Side-chain replacements in a nanobody against a spore coat protein U domain

The target is a spore coat protein U domain-containing protein from Alphaproteobacteria, and the sequence used may be just one domain of it. The site is a set of strands with adjoining loops, rich in alanine, glycine and serine.

Target sequence: MRKYLLPIIAGAMAIGSTSAFALQASDNFQARITIQTSCIVTADDLDFGNVGVIVGGEAASANVDVNCSAGTAYTLSFDSASIVTSYNSSMVNGGSSVDYSAAISGGGGTGPATFTINGVLPNQVTPAAGIYTDNQTVYVNY

Starting binder, a 113-residue nanobody (VHH): EVQLVESGGGVVQPGGSLRLSCVASRILVRDYPMAWYRQTPGNQRDWLATIFPKGDTLYADSVKGRFTVSRDNAKNTVYLQMNSLRPEDTALYYCRDTKDGYWGQGTLVTVSS

Structure prediction before any mutation:
Amino acid sequence: MRKYLLPIIAGAMAIGSTSAFALQASDNFQARITIQTSCIVTADDLDFGNVGVIVGGEAASANVDVNCSAGTAYTLSFDSASIVTSYNSSMVNGGSSVDYSAAISGGGGTGPATFTINGVLPNQVTPAAGIYTDNQTVYVNY
Amino acid sequence: EVQLVESGGGVVQPGGSLRLSCVASRILVRDYPMAWYRQTPGNQRDWLATIFPKGDTLYADSVKGRFTVSRDNAKNTVYLQMNSLRPEDTALYYCRDTKDGYWGQGTLVTVSS
């Protein structure tokens, strides 16, 4: 086992390693990293903002940023077990609710990308004033 | 001022099909959420479908699977393909730029035997 090389002969041209230093010893080391297949997803809130009387067709959008390791293919879904790219739900406040539909633009990709969740309110009776919420999850499958 | 002009309405038998068109001026349909509505006498306008700038679509439950919204960006036109039409679909149909709230004049669809 040789930890030192004095001087180095790389290839047949034993140039005598014309070092900038009079005497020299050396050793090698390896820098190493393991990159795992991985994804990070960040979703903005789907915010319809301030709405008075609901007349149907009120729209909102939210960004979904996906950052996956290079060459990692992925799909997007609103469900953890299957590919679901749209849904109907309700935002709630106490016993009252506001119905909405949502869809995500695009079904997947490779590498970094931004997708859009789009939402719409259907025609419905406008409930009492207040803040209405619904917790949802977007999944990146890779 | 933005103008939206609907066309393609008419009389059709139950089970039939129609394609409505909405030609826009002074906006680009690719840049705005564009929607279709319908109205029967004495009622508010019902939202039916929206096409978003990135091309994804959402539908009211009453028309999902029967109606398709699409667009042709080169013609600055939004379409509503209506299939499996029912007498209940008889209405005045409007397109709308839902961001700025502009309305067209409407086109009448009558579904009768």

Numbering runs sequentially along each chain and follows no antibody scheme. All structures here, and all verdicts on whether binding rises or falls, come from calculation rather than experiment.

In the starting model, the binder's CDR2 meets the target through Phe52, Lys54, Asp56 and Leu58. In its framework, Trp47 lies against target Gly56, Gly57, Val120 and Pro122, while Tyr37 hydrogen-bonds to the backbone of target Gly56. Binder Arg45 and Trp47 form backbone hydrogen bonds with target Asn123, and binder Asp61 hydrogen-bonds to target Asn88. Every replacement below is in the binder, and each mutant is built on and compared with the baseline, meaning the best design so far.

1. This mutant combines p.Lys54Asp and p.Leu58Ser in CDR2. Lys54 rests on target Ser105 and hydrogen-bonds to target Thr116, while Leu58 covers target Ser101, Ala102, Ala103, Gly119 and Val120. Computed binding goes down sharply. No reliable bound arrangement emerges, so the new contacts are unknown. Serine probably leaves a largely nonpolar patch uncovered, but this pair alone cannot separate that from the charge reversal at position 54.

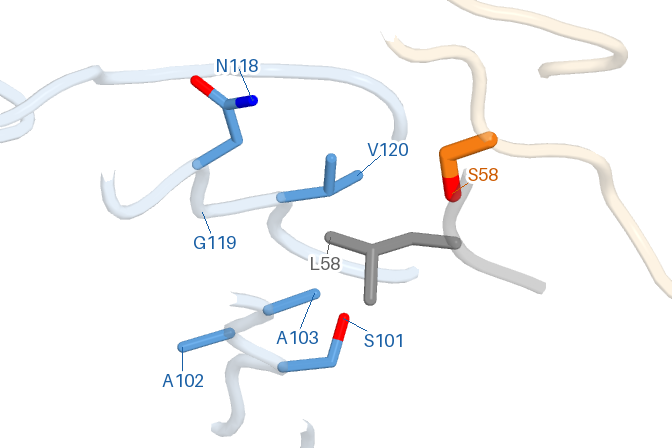
Replacement p.Leu58Ser, with the old side chain gray, the new one orange and target residues including Ser101, Ala103 and Val120 blue. In every panel, a dashed line is a polar contact in that particular model; some don't hold up in repeat predictions, and the text doesn't count them.

2. The replacement p.Phe52Asn puts a small amide in place of the CDR2 ring that lies against target Ala59, Asn118 and Val120. It is strongly disfavored by the calculation. The nanobody cannot be placed with confidence, plausibly because asparagine lacks the broad nonpolar face that suits alanine and valine.

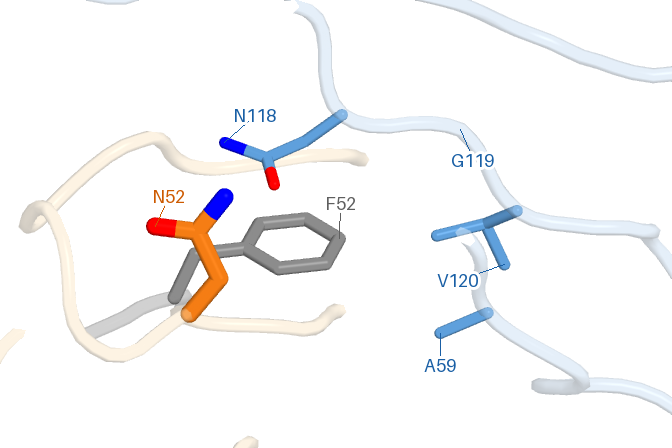
Replacement p.Phe52Asn laid onto the earlier design's pose, with target Ala59, Asn118 and Val120.

3. With p.Phe52Tyr, the ring contacting target Ala59, Asn118 and Val120 gains a hydroxyl. The mutant is inferior by the score. Its position on the target is uncertain. Keeping the ring may explain the milder loss than with asparagine, while the hydroxyl may lack room or a hydrogen-bond partner.

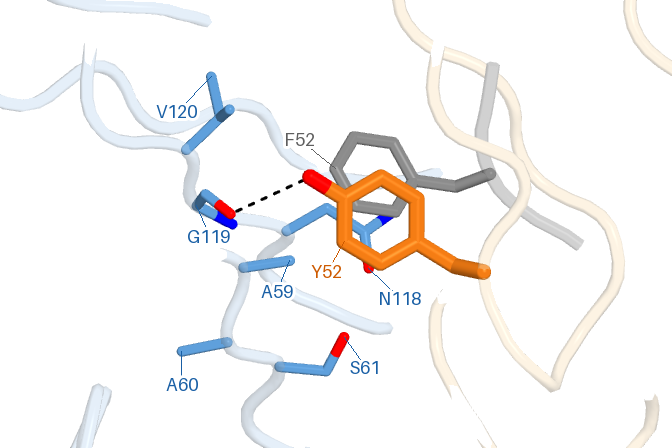
Replacement p.Phe52Tyr beside target Ala59, Ser61, Asn118 and Val120.

4. Here p.Thr50Arg in CDR2 accompanies p.Arg96Phe in CDR3. Thr50 only grazes target Val120, and Arg96 has marginal contact with target Val55 and Gly56. The pair is computed to be highly unfavorable. There is no dependable model of the complex. A long, charged arginine may fit poorly beside the target valine, though either replacement could be responsible.

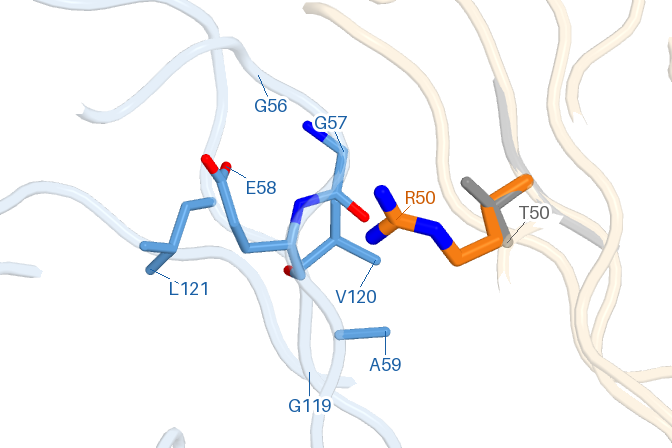
Replacement p.Thr50Arg superimposed on the earlier design's pose, near target Gly57, Glu58, Ala59 and Val120.

5. The replacement p.Leu58Phe brings an aromatic ring to the CDR2 position covering target Ser101, Ala102, Ala103, Gly119 and Val120. Computed binding goes up, and this mutant becomes the baseline. Phe58 covers much the same patch, trading target Gly119 for Asn118. Elsewhere, binder Pro33 in CDR1 now meets target Ala59, and binder Arg45 loses its bond to target Asn123. A flat ring probably suits the low surface left by such small target side chains.

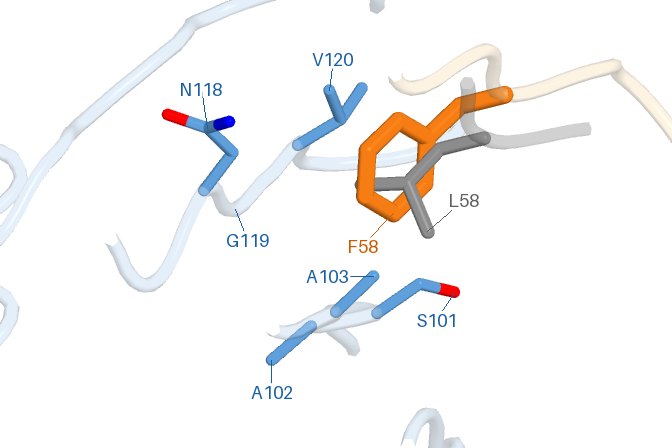
Replacement p.Leu58Phe with target Ser101, Ala102, Ala103, Asn118 and Val120.

6. In p.Phe52Thr, a short, branched side chain replaces the ring on target Ala59, Asn118 and Val120. The result is far inferior by the score. No convincing binding mode is found, and threonine likely has too little reach and nonpolar surface to stand in for phenylalanine.

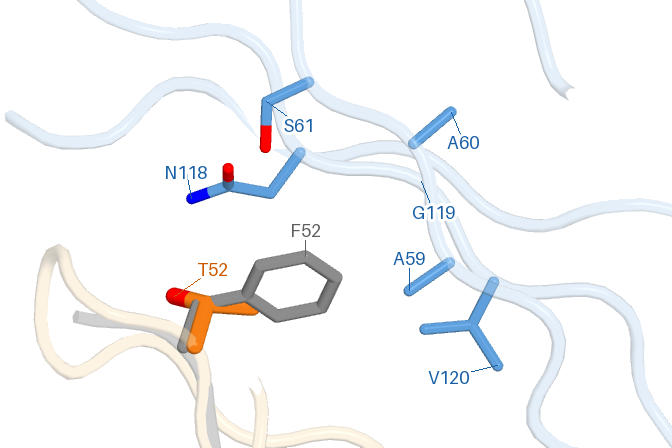
Replacement p.Phe52Thr overlaid on the earlier design's pose, with target Ala59, Asn118 and Val120.

7. This mutant pairs p.Lys54Asp with p.Thr98Val in CDR3. Lys54 contacts target Ser105 and Thr116, while Thr98 just brushes target Gly57 and Ala59. The pair is favored by the calculation, and both replacements enter the baseline. Asp54 stays against target Ser105 and hydrogen-bonds to it and to target Asn118, giving up the bond to target Thr116. Val98 remains as peripheral as threonine. The new bonds are a plausible reason for the gain, but neither replacement is tested alone. Since aspartate is accepted here, p.Leu58Ser looks the likelier culprit in mutant 1.

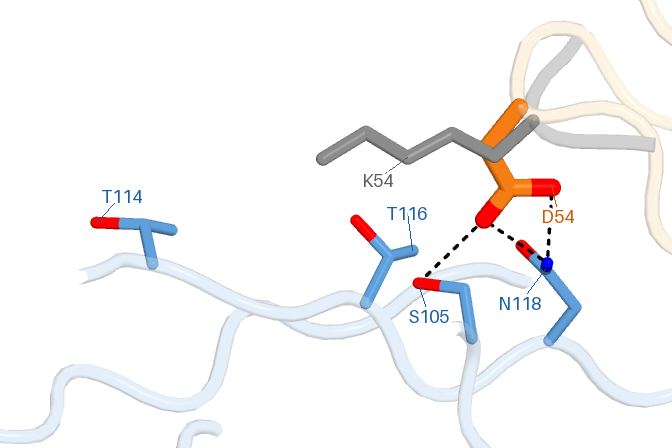
Replacement p.Lys54Asp near target Ser105, Thr114, Thr116 and Asn118.

8. The replacement p.Phe52His offers target Ala59, Asn118 and Val120 an imidazole instead of the phenyl ring they contact. Computed binding goes down steeply. The complex is too uncertain to read contacts from. Aromaticity alone seems insufficient when the ring is smaller and more polar.

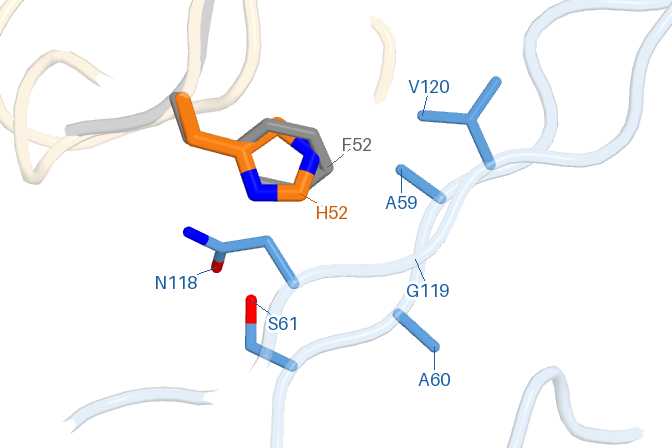
Replacement p.Phe52His laid onto the earlier design's pose, beside target Ala59, Asn118 and Val120.

9. Two CDR2 replacements come together, p.Phe52Ser and p.Asp54His. Phe52 sits on target Ala59, Asn118 and Val120, and Asp54 hydrogen-bonds to target Ser105 and Asn118. The combination is heavily disfavored by the calculation. It yields no trustworthy placement. Losing both nonpolar packing and the aspartate's bonds could explain this, although their shares cannot be told apart here.

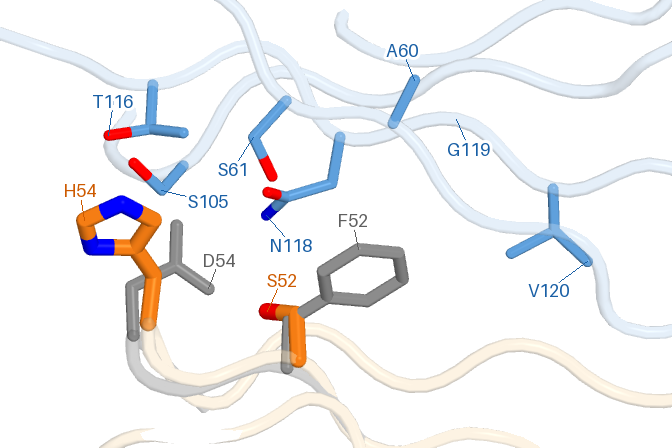
Replacements p.Phe52Ser and p.Asp54His on the earlier design's pose, with target Ser105, Thr116, Asn118 and Val120.

10. With p.Asp54Gln, a longer, neutral amide replaces the carboxylate bonded to target Ser105 and Asn118. This is computed to be favorable, so Gln54 joins the baseline. It keeps a hydrogen bond to target Asn118 and lies against target Ser105 and Thr116, though it no longer bonds to the serine. Binder Asp56 also gains contact with target Ala103. The extra reach may help, as may removing a negative charge close to binder Asp56.

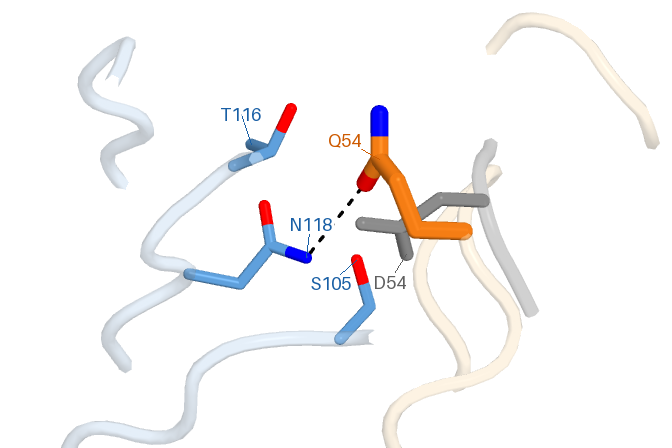
Replacement p.Asp54Gln with target Ser105, Thr116 and Asn118.

11. The replacement p.Thr50Lys alters a CDR2 threonine that, in the current baseline, sits against target Val120. It is far inferior by the score. The calculation settles on no credible complex. Burying a long, positive side chain beside valine is probably costly, which would also fit the arginine in mutant 4.

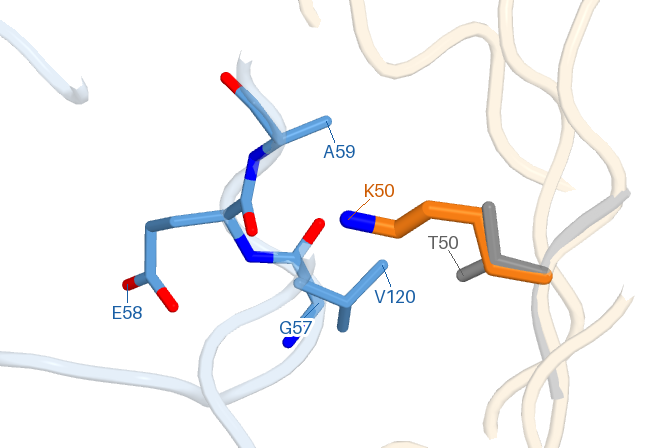
Replacement p.Thr50Lys superimposed on the earlier design's pose, near target Gly57, Glu58, Ala59 and Val120.

12. In p.Asp56Gly, CDR2 has glycine in place of a residue that touches target Ala103 and Ser105 and hydrogen-bonds to target Asn118. Computed binding goes down. Binder Gly56 makes only glancing contact with target Asn118, while binder Val98 picks up target Glu58. That addition apparently fails to repay the lost bond and packing, and glycine may also loosen the loop.

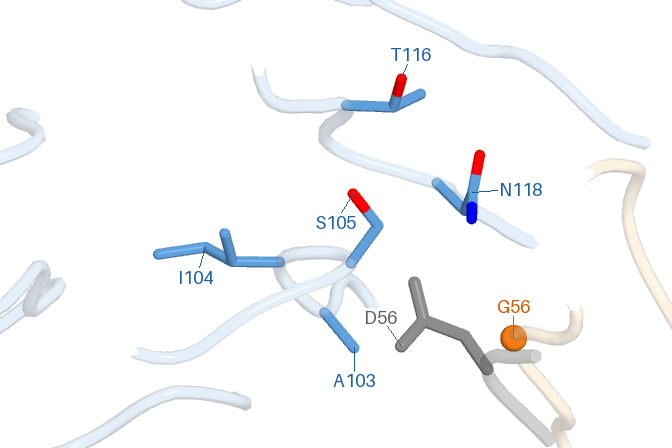
Replacement p.Asp56Gly beside target Ala103, Ser105 and Asn118.

13. The replacement p.Phe58Trp enlarges the ring lying across target Ser101, Ala102, Ala103, Asn118 and Val120. It is computed to be very unfavorable. With no reliable bound structure, a clash cannot be confirmed, but the indole may be too bulky for the space that phenylalanine occupies.

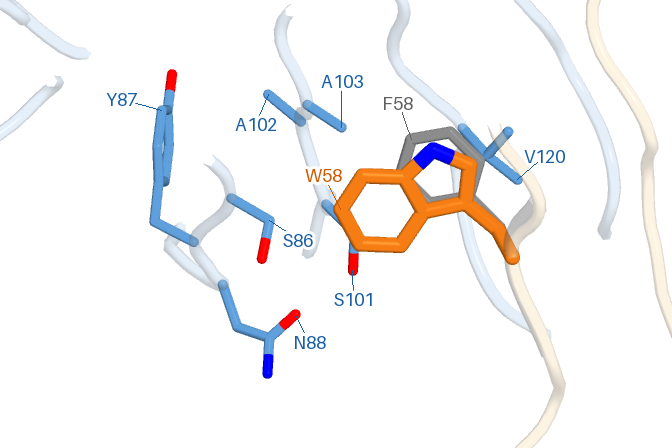
Replacement p.Phe58Trp overlaid on the earlier design's pose, with target Tyr87, Asn88, Ser101, Ala103 and Val120.

14. This mutant carries p.Phe58Pro and p.Val98Ser. Phe58 spans target Ser101 to Ala103, Asn118 and Val120, whereas Val98 hardly reaches target Gly57 and Ala59. The pair is strongly disfavored by the calculation, and its contacts cannot be assigned. Proline is the more natural suspect, since it removes the aromatic surface and constrains the backbone, but a contribution from serine is not excluded.

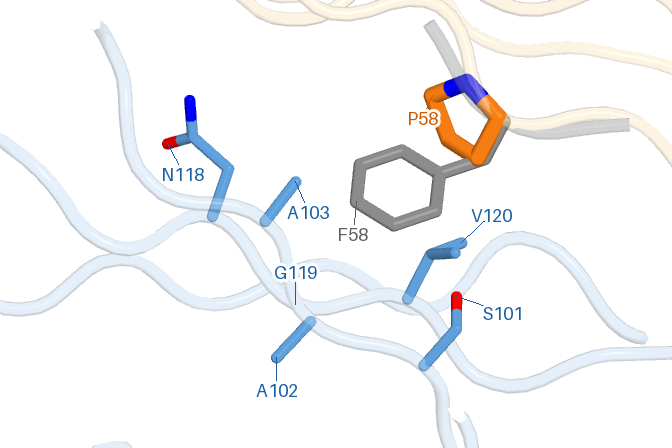
Replacement p.Phe58Pro near target Ser101, Ala102, Ala103 and Val120.

15. With p.Phe52Met, a flexible nonpolar chain replaces the ring against target Ala59, Asn118 and Val120. The mutant is inferior by the score. Met52 still meets target Ala59 and Asn118 but misses Val120. Its hydrophobic character probably preserves part of the fit, without matching the breadth of a ring.

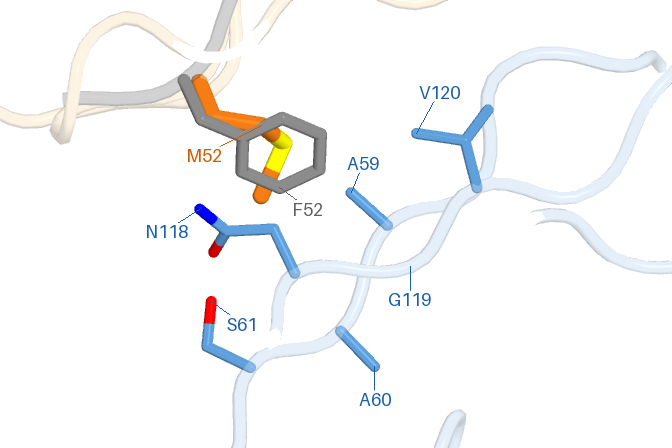
Replacement p.Phe52Met with target Ala59, Asn118 and Val120.

16. The replacement p.Phe52Ser now appears alone, at the position contacting target Ala59, Asn118 and Val120. Computed binding goes down by a wide margin. No well-defined complex results. As with asparagine and threonine, a small polar group seems unable to fill this space, and it could by itself account for mutant 9.

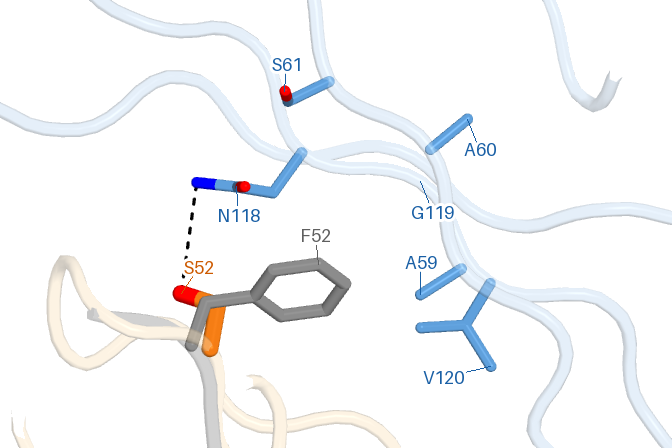
Replacement p.Phe52Ser beside target Ala59, Ser61, Asn118 and Val120.

17. In p.Gln54His, a ring replaces the amide that touches target Ser105 and Thr116 and hydrogen-bonds to target Asn118. This is computed to be highly unfavorable. His54 retains only the contact with target Ser105, and binder Asp56 loses target Ala103. The stiffer side chain probably cannot aim a polar atom at the target asparagine, so histidine may have added to the loss in mutant 9 too.

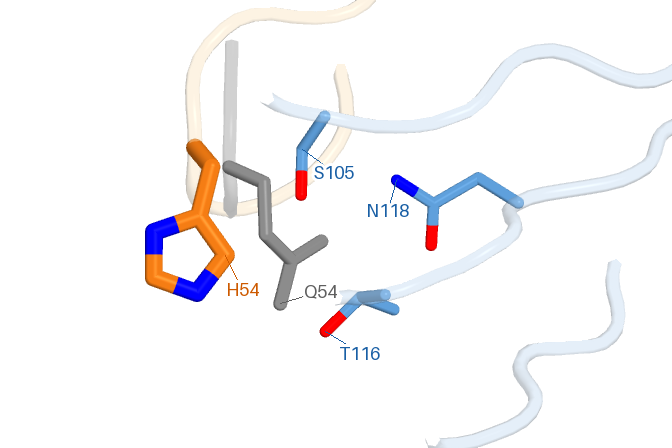
Replacement p.Gln54His near target Ser105, Thr116 and Asn118.

18. The replacement p.Phe58Thr sets a short, hydroxyl-bearing side chain where the ring covers target Ser101 to Ala103, Asn118 and Val120. It is far inferior by the score. The binding geometry is left unresolved. Threonine is likely too small and polar for this patch, in line with the mutant carrying serine here.

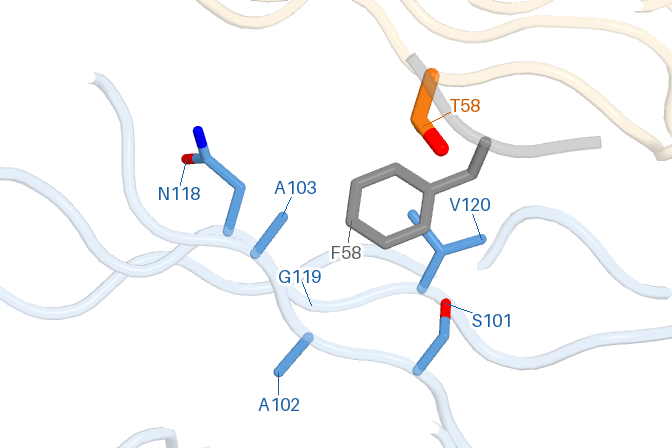
Replacement p.Phe58Thr with target Ser101, Ala102, Ala103, Asn118 and Val120.

The best design overall is mutant 10, which differs from the start by p.Lys54Gln, p.Leu58Phe and p.Thr98Val. Its predicted binding is far better than that of the starting nanobody, although confidence in the modelled interface is only moderate.

Final sequence: EVQLVESGGGVVQPGGSLRLSCVASRILVRDYPMAWYRQTPGNQRDWLATIFPQGDTFYADSVKGRFTVSRDNAKNTVYLQMNSLRPEDTALYYCRDVKDGYWGQGTLVTVSS

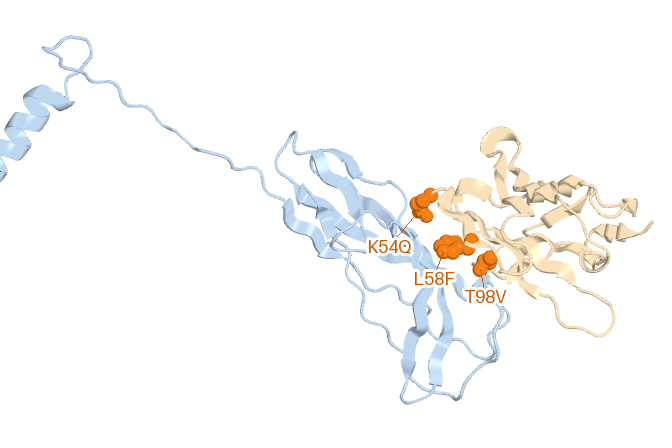
The whole final complex, with the target pale blue, the binder pale orange and side chains that differ from the start as orange spheres.

For this target, the predictions favor phenylalanine at binder positions 52 and 58, with both rings meeting target Asn118 and Val120. At position 52, methionine and tyrosine lower computed binding, and histidine or small polar residues lower it far more. At position 58, phenylalanine is preferred to leucine, while tryptophan and threonine are strongly disfavored, as are the pairs containing serine or proline.

Beside the rings, the predictions favor side chains that hydrogen-bond to target Asn118: glutamine at binder position 54 and aspartate at 56. Histidine at 54 and glycine at 56 are best avoided. Binder position 50 appears to suit a compact, neutral residue such as threonine rather than a long, positive one. Binder Pro33, Tyr37 and Trp47 complete the modelled interface, but they are never varied, and the separate value of binder Val98 is unknown.